The starting design is a nanobody set against the delta subunit of a bacterial methyl-viologen-reducing hydrogenase.

Target sequence: MARIVGFCCNYTAQVPVDVLEKEGVIGEGVIIRRLPCTGRLQVSELLDAFSDGAEAVFVAGCKMETCHNKTGSLRASKRVKYAKSLIEELGMDPQLVEMFFADRGSTADVVEAIKEMEKRTTKRSA

Starting design: DVQLVESGGGVVQPGGSLRLSCVASGYSFRINFAGWYRQAPGKEREKVAHIFSPYNTGYADSAKGRFTISRDESKNTVYLQMNSLRPEDTAAYYCRALDLSSLRFYWGQGTLVTVSS

Structure prediction before any mutation:
Amino acid sequence: MARIVGFCCNYTAQVPVDVLEKEGVIGEGVIIRRLPCTGRLQVSELLDAFSDGAEAVFVAGCKMETCHNKTGSLRASKRVKYAKSLIEELGMDPQLVEMFFADRGSTADVVEAIKEMEKRTTKRSA
Amino acid sequence: DVQLVESGGGVVQPGGSLRLSCVASGYSFRINFAGWYRQAPGKEREKVAHIFSPYNTGYADSAKGRFTISRDESKNTVYLQMNSLRPEDTAAYYCRALDLSSLRFYWGQGTLVTVSS
């Protein structure tokens, strides 16, 4: 059961989560699901990840500077904002779902998103 | 139509226990995020507990250590186990849950809990 679930645009770097976990760069239980475009990601998929056991969820989409069609990432960010309102309604920290924009092919941007979400979950489990 | 139905309320003495159930009725409703709320006479409705997953639950200060929220996906049911009940727990208890397919929250009609000698 994944602790952190990331939905990543195919234009973002493929992150070797198994290797990074073994090396201690990130914690265990990180799953990345890749999509042709984050603009097709529905709010229900974000919430389903939580109900399946994720403690935090993020979306990584293209930055405007590196993507001809920023509408997809913009739609994803609006859907993340709506997901924040839904989880907050029952008292979950809305920061446990988040939108990130990553440079094309940047492993660092995606790893930073993972680490940020790890930080948010660790802060709550104390 | 979609409905949430609570059961398990009743009259109990101080120190007693009750288990509330909330089951979704209606086609394709799948209880997702859920919570329990209560409203005592003359007071505003307050959150008691919530559940997003087996590993992500939360409680109001007044409920911590005495109440446990859980979910049984096979029965499409959310529970509130209430232990060490006190007279101040007397209230109507309401289930609230998100339907994942419609992205809408629904309220149950409530079940009454009375804690008195």
């Amino acid at each position: 059961m994944a602790r952190i679930v990331g939905f990543c645009c195919n234009y973002t770097a493929q992150v070797p989560v198994d290797v990074l976990e073994k090396e201690g760069v990130i914690g265990e239980g990180v799953i990345i699901r890749r999509l042709p475009c984050t603009g097709r990601l529905q709010v229900s998929e974000l919430l389903d990840a939580f109900s399946d056991g994720a403690e935090a969820v993020f979306v990584a989409g293209c930055k405007m500077e590196t993507c001809h069609n920023k509408t997809g990432s913009l739609r994803a960010s609006k859907r993340v904002k709506y997901a924040k309102s839904l989880i907050e309604e029952l008292g979950m920290d809305p920061q446990l779902v988040e939108m990130f924009f990553a440079d094309r092919g940047s492993t660092a941007d995606v790893v930073e998103a993972i680490k940020e979400m790890e930080k948010r979950t660790t802060k709550r489990s104390a | 139509d979609v409905q949430l139905v609570e059961s398990g309320g009743g009259v109990v003495q101080p120190g007693g226990s009750l288990r509330l159930s909330c089951v979704a009725s209606g086609y394709s409703f799948r209880i997702n995020f859920a919570g329990w709320y209560r409203q005592a006479p003359g007071k505003e409705r307050e959150k008691v507990a919530h559940i997003f997953s087996p590993y992500n639950t939360g409680y109001a200060d007044s409920a911590k250590g005495r109440f446990t929220i859980s979910r049984d996906e096979s029965k499409n049911t959310v529970y509130l186990q209430m232990n060490s009940l006190r007279p101040e727990d007397t209230a109507a208890y309401y289930c609230r849950a998100l339907d994942l397919s419609s992205l809408r929250f629904y309220w149950g009609q409530g079940t009454l809990v009375t804690v008195s000698s």

Residues are numbered sequentially along each chain, not by an antibody scheme. All structures and binding outcomes here are computed predictions rather than measurements.

The binder lies across a largely helical surface. In its first binding loop, CDR1, Asn32 hydrogen-bonds to target Ser51 and Phe33 rests on target Leu47, Phe50 and Ile87. Its framework Tyr37 and Lys47, with His50 and Phe52 of CDR2, surround target Leu90. In CDR3, Arg96 forms a salt bridge with target Glu89, while Leu100, Leu103 and Phe105 lie along the helices.

## Round 1: Across the loops

Would methionine in place of Phe33, isoleucine in place of Thr57 and Leu100, and threonine in place of Ser102 help or hurt the predicted interaction?

Result: Neither, really. The starting design remains the working design.

Met33 keeps target Leu47 but trades Phe50 and Ile87 for Leu90. Ile100 meets the same partners as leucine, and binder positions 57 and 102 make no lasting contact.

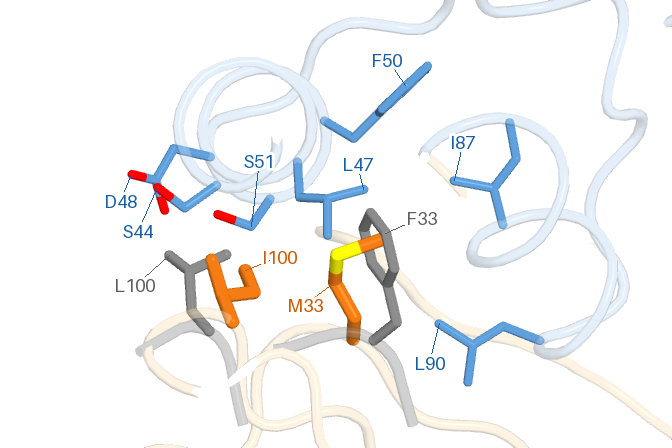
Met33 and Ile100 near target Ser44, Leu47 and Leu90, with old side chains gray, new ones orange and target residues blue. Only one of the repeated predictions is pictured each time, with dashes for its possible hydrogen bonds; only those that persist from model to model count as bonds in the text.

## Round 2: Positions 52 and 53

With lysine in place of Phe52 and asparagine in place of Ser53, is the predicted binder better, worse or equivalent?

Result: Much worse, so both are dropped.

The binder has no reliable placement. Phe52 lay against target Leu90 and Met92, where a charge would plausibly be unwelcome, though either change could be responsible.

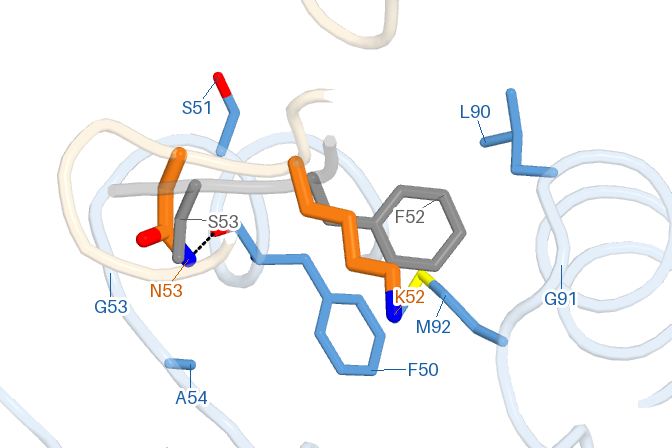
Lys52 and Asn53 with target Phe50, Ser51, Leu90 and Met92.

## Round 3: CDR2 and CDR3

How would methionine in place of Ser53, phenylalanine in place of Leu98 and Leu100, and leucine in place of Phe105 alter engagement?

Result: Predicted engagement weakens greatly, and none is kept.

No trustworthy pose emerges. Leu98 and Leu100 both bordered target Leu47, so rings may crowd that helix, but no change is tested separately.

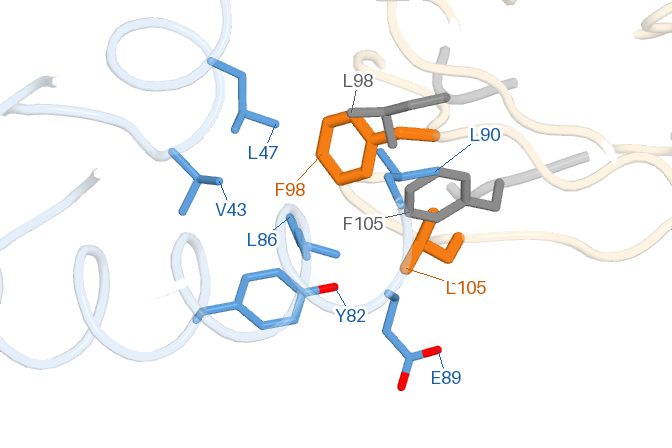
Leu105 and Phe98 with target Leu47, Leu86, Glu89 and Leu90.

## Round 4: Position 33

Would methionine in place of Phe33, on its own, mature affinity?

Result: Yes, predicted affinity improves, and Met33 enters the working design.

The ring touched target Leu47, Phe50 and Ile87, whereas methionine reaches Leu86 and Ile87. A flexible nonpolar chain may fit this hydrophobic patch more easily. Binder Arg71 takes over from Asn32 in bonding to target Ser51.

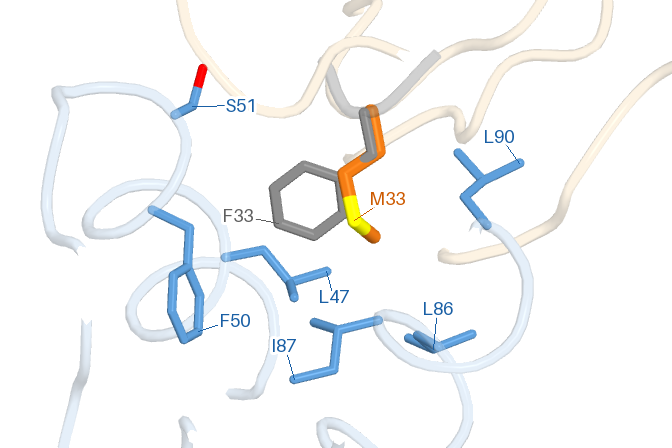
Met33 with target Leu47, Phe50, Leu86 and Ile87.

## Round 5: Position 57

Would isoleucine in place of Thr57 help or hurt?

Result: It is predicted to hurt, so threonine stays.

Neither residue holds a contact with the target. The bond to target Ser51 passes back from binder Arg71 to Asn32, but the contacts do not explain the decline.

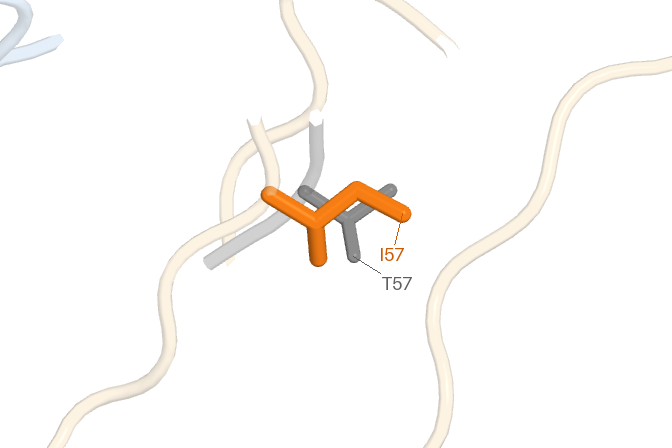
Ile57, with no target residue close enough to draw.

## Round 6: Leucines, proline and isoleucine

Consider leucine in place of Met33 and Phe105, proline in place of His50, and isoleucine in place of Thr57: better, worse or equivalent?

Result: A better predicted binder, and all four carry forward.

Leu33 meets target Leu47, Ser51 and Leu90, and Leu105 keeps the ring's partners. Histidine had only grazed target Leu90, while Pro50 nestles against Leu90 and Met92. Binder Tyr37 and Lys47 bond to the backbone of target Leu90 and Gly91, suggesting a snugger seat. Credit belongs to the set, which includes the Ile57 that fared worse alone.

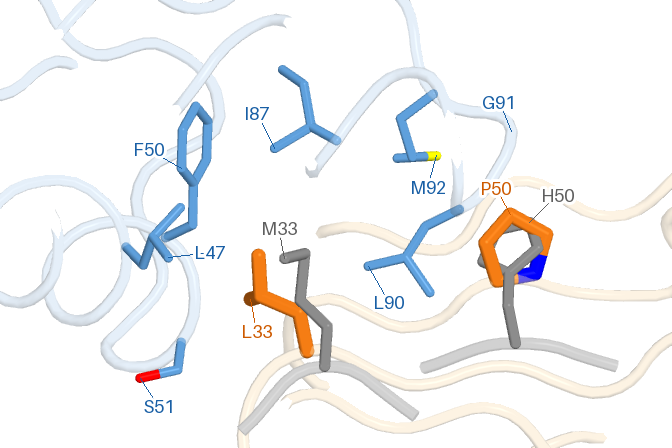
Leu33 and Pro50 with target Leu47, Ser51, Leu90 and Met92.

## Round 7: Positions 35 and 105

What do leucine in place of Gly35 and isoleucine in place of Leu105 do to engagement?

Result: They sharply weaken it in the prediction, and both are discarded.

Leu35 presses on target Leu90, but binder Tyr37 and Pro50 lose their nonpolar contact with it, as though the added bulk wedges them off. Ile105 also misses target Leu86, so the blame is uncertain.

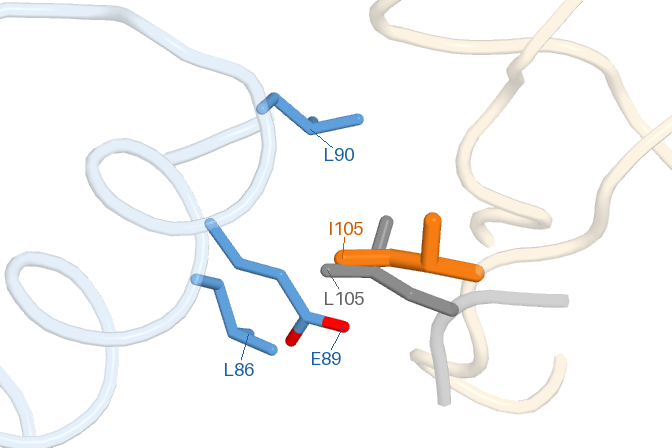
Ile105 with target Leu86, Glu89 and Leu90.

## Round 8: Charge and rings

Would leucine in place of Ile57, aspartate in place of Arg96, and tyrosine in place of Leu100 and Leu105 mature affinity?

Result: No, predicted affinity erodes badly, and the working design stands.

The complex cannot be modelled with confidence. Aspartate puts a negative charge where Arg96 paired with target Glu89, making repulsion a likely contributor among the four changes.

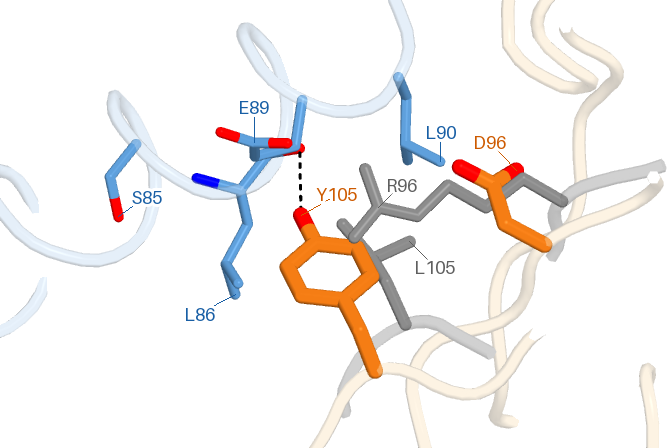
Tyr105 and Asp96 with target Leu86, Glu89 and Leu90.

## Round 9: Position 105

Does valine in place of Leu105 help or hurt?

Result: It hurts the predicted interaction greatly, so leucine stays.

Valine keeps target Glu89 and Leu90 but falls short of Leu86, and binder Pro50 slips off target Leu90. Like isoleucine, valine branches next to the backbone, a shape that may sit poorly here.

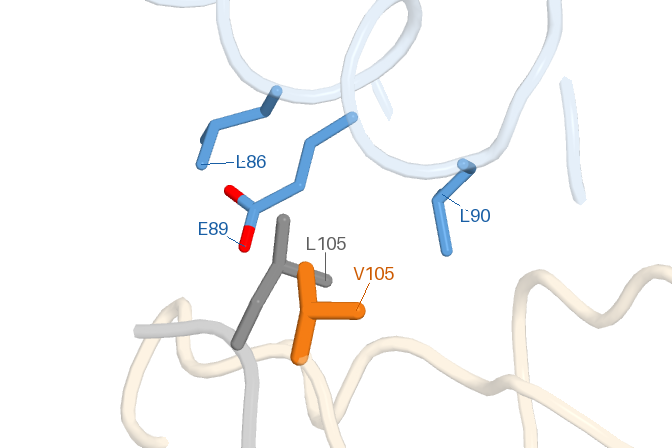
Val105 with target Leu86, Glu89 and Leu90.

## Round 10: Larger side chains

With tryptophan in place of Asn32 and Leu103, methionine in place of Ser53, and phenylalanine in place of Arg96, is the binder better, worse or equivalent?

Result: It is predicted to be far worse, and nothing is retained.

Its position becomes uncertain. The new side chains cannot form Arg96's salt bridge and are unlikely to reproduce Asn32's bonds to target Asp48 and Ser51. Tryptophan may also overfill Leu103's place by target Val43 and Tyr82.

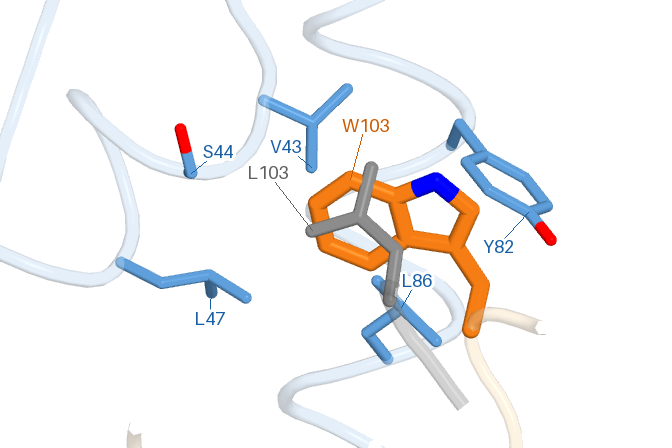
Trp103 with target Val43, Ser44 and Tyr82.

## Round 11: Positions 32 and 100

How would glutamine in place of Asn32 and isoleucine in place of Leu100 affect engagement?

Result: Predicted engagement strengthens, and both join the working design.

Gln32 gives up the bond to target Asp48 but both bonds to and leans on Ser51. Ile100 adds target Asp48 to Ser44 and Leu47. Farther off, binder Asn56 bonds to the backbone of target Glu55, and Ile57's backbone to target Arg124. The pair may settle the whole binder more closely.

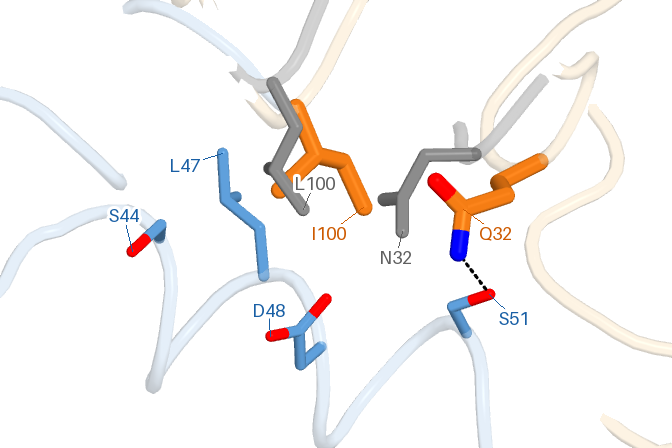
Ile100 and Gln32 with target Ser44, Leu47, Asp48 and Ser51.

## Round 12: Histidines, asparagine and leucine

Would histidine in place of Ile31 and Pro50, asparagine in place of Gln32, and leucine in place of Ile100 mature affinity?

Result: No, predicted affinity falls steeply, and all are set aside.

Asn32 lets go of target Ser51, Leu100 retains only Leu47, and His50 merely skims Leu90 and Gly91. His31 gains only faint contact, so the interface appears to loosen in several places.

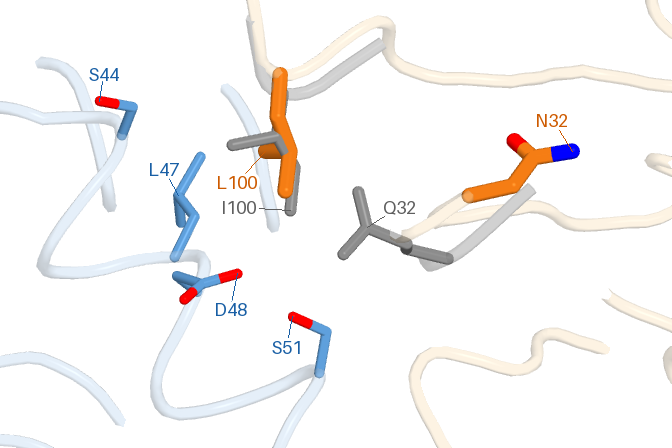
Leu100 and Asn32 with target Ser44, Leu47, Asp48 and Ser51.

## Round 13: Position 52

Would asparagine in place of Phe52 help or hurt?

Result: It is predicted to hurt severely, so phenylalanine remains.

The ring spanned target Phe50, Ile87, Leu90 and Met92, while asparagine touches only Met92. Binder Gln32 also loses target Ser51. This patch seems to need a large nonpolar group, consistent with the poor showing of the lysine variant.

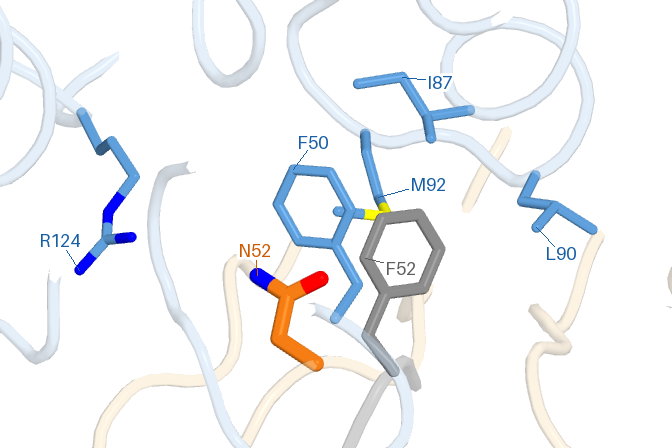
Asn52 with target Phe50, Ile87, Leu90 and Met92.

## Round 14: Position 56

Is glutamate in place of Asn56 better, worse or equivalent?

Result: Far worse in the prediction, and asparagine is kept.

Asn56 bonded to target Arg124 and the backbone of Ala54 and Glu55, but glutamate makes no stable contact. An amide can both donate and accept hydrogen bonds, whereas a carboxylate only accepts, which may explain the loss.

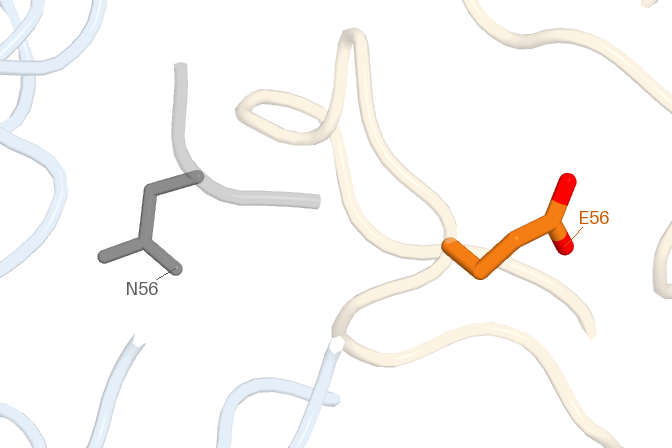
Glu56, with the old binder overlaid on the new pose and no target residue close enough to draw.

## Round 15: Positions 32, 50, 55 and 105

How would asparagine in place of Gln32, histidine in place of Pro50 and Tyr55, and phenylalanine in place of Leu105 alter engagement?

Result: Modelled engagement becomes much weaker, and the working design is unchanged.

Asn32 still bonds to target Ser51 and Phe105 reaches Leu86, but His50 loses Met92 and His55 leaves Met1. Binder Tyr37 and Lys47 lose their bonds to the backbone of target Leu90 and Gly91. Those losses probably outweigh the ring's reach.

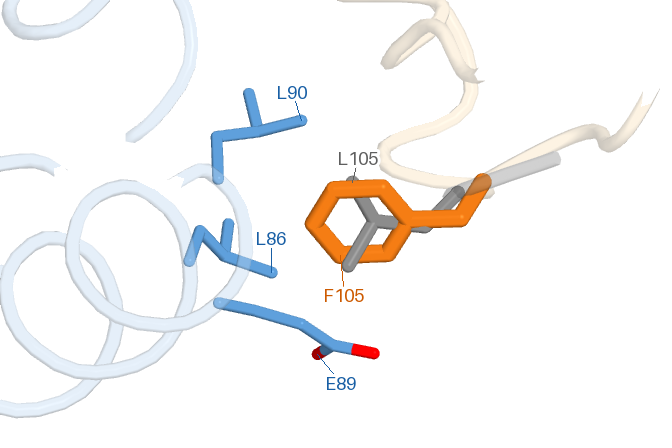
Phe105 with target Leu86, Glu89 and Leu90.

## Round 16: Positions 57 and 105

Would proline in place of Ile57 and threonine in place of Leu105 mature affinity?

Result: No, predicted affinity drops heavily, so neither is adopted.

Pro57 touches target Arg124 without the former backbone bond. Thr105 gains a hydrogen bond to target Glu89 but leaves Leu90. Either exchange could be costly.

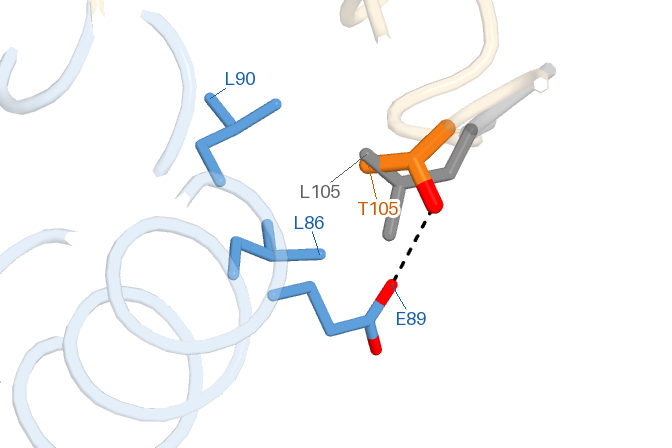
Thr105 with target Leu86, Glu89 and Leu90.

## Round 17: Positions 50 and 96

Do glycine in place of Pro50 and histidine in place of Arg96 help or hurt?

Result: They are predicted to hurt a great deal, and both are dropped.

Gly50 has no side chain to lay against target Gly91 and Met92. His96, shorter than arginine and mostly neutral, keeps target Leu90 but loses the salt bridge and hydrogen bond to Glu89. Both losses plausibly matter.

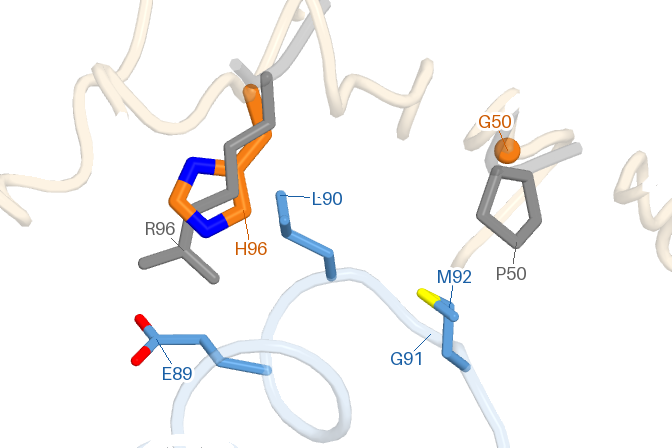
His96 and Gly50 with target Glu89, Leu90, Gly91 and Met92.

## Round 18: Position 53

Does aspartate in place of Ser53 make a better, worse or equivalent binder?

Result: A much worse one by prediction, so serine stays.

Both residues only brush target Phe50 and Gly53, yet binder Tyr37 loses its hold on target Leu90 and Lys47 its bond to Gly91. A partly buried charge may shift the binder, though the local contacts say little.

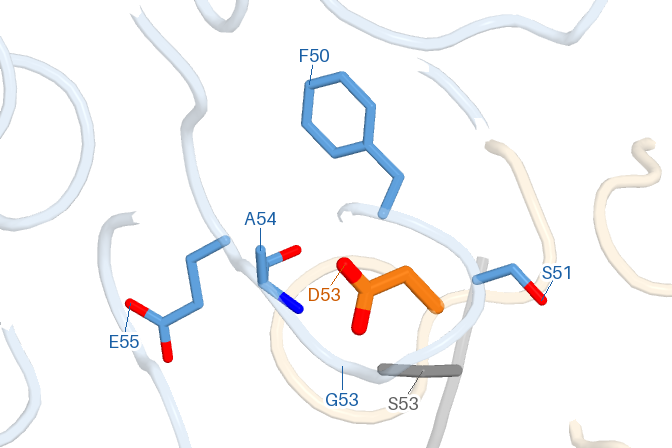
Asp53 with target Phe50, Ser51, Gly53 and Glu55.

## What this target wants

The best design is that of round 11, carrying Gln32, Leu33, Pro50, Ile57, Ile100 and Leu105. It is predicted to bind far better than the start, through a confidently modelled interface.

Final design: DVQLVESGGGVVQPGGSLRLSCVASGYSFRIQLAGWYRQAPGKEREKVAPIFSPYNIGYADSAKGRFTISRDESKNTVYLQMNSLRPEDTAAYYCRALDISSLRLYWGQGTLVTVSS

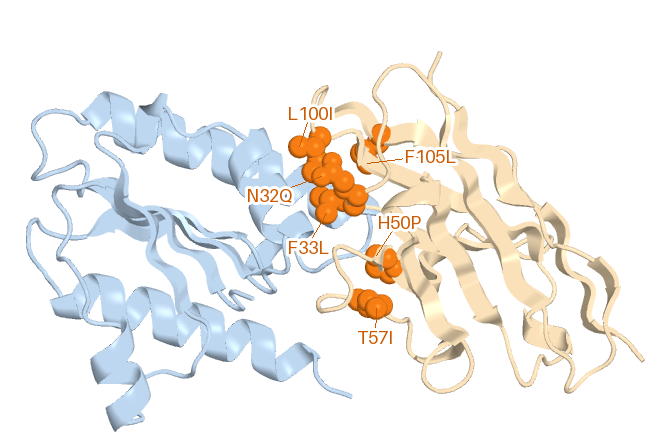
The final complex, with the target pale blue, the binder pale orange and side chains that differ from the start as orange spheres.

The predictions favor close nonpolar cover of target Leu47, Phe50, Leu86, Ile87, Leu90 and Met92. On the binder, that means a large hydrophobic ring at 52, methionine or leucine at 33, compact proline at 50, and aliphatic chains at 98, 100, 103 and 105. Pro50, Ile100 and Leu105 arrived in combinations, so their individual worth is less certain.

Around this core, the predictions favor well-matched polar partners: binder Gln32 for target Ser51, Arg96 for target Glu89, Asn56 for target Arg124 and the backbone of Ala54 and Glu55, and Tyr37 and Lys47 for the backbone of target Leu90 and Gly91.

They disfavor a small polar residue at binder position 52, acidic residues at 53 and 56, and valine at 105. On evidence from combined changes only, it also looks best to avoid replacing Arg96, enlarging Gly35, putting isoleucine or threonine at 105, or crowding CDR3 with extra aromatic rings.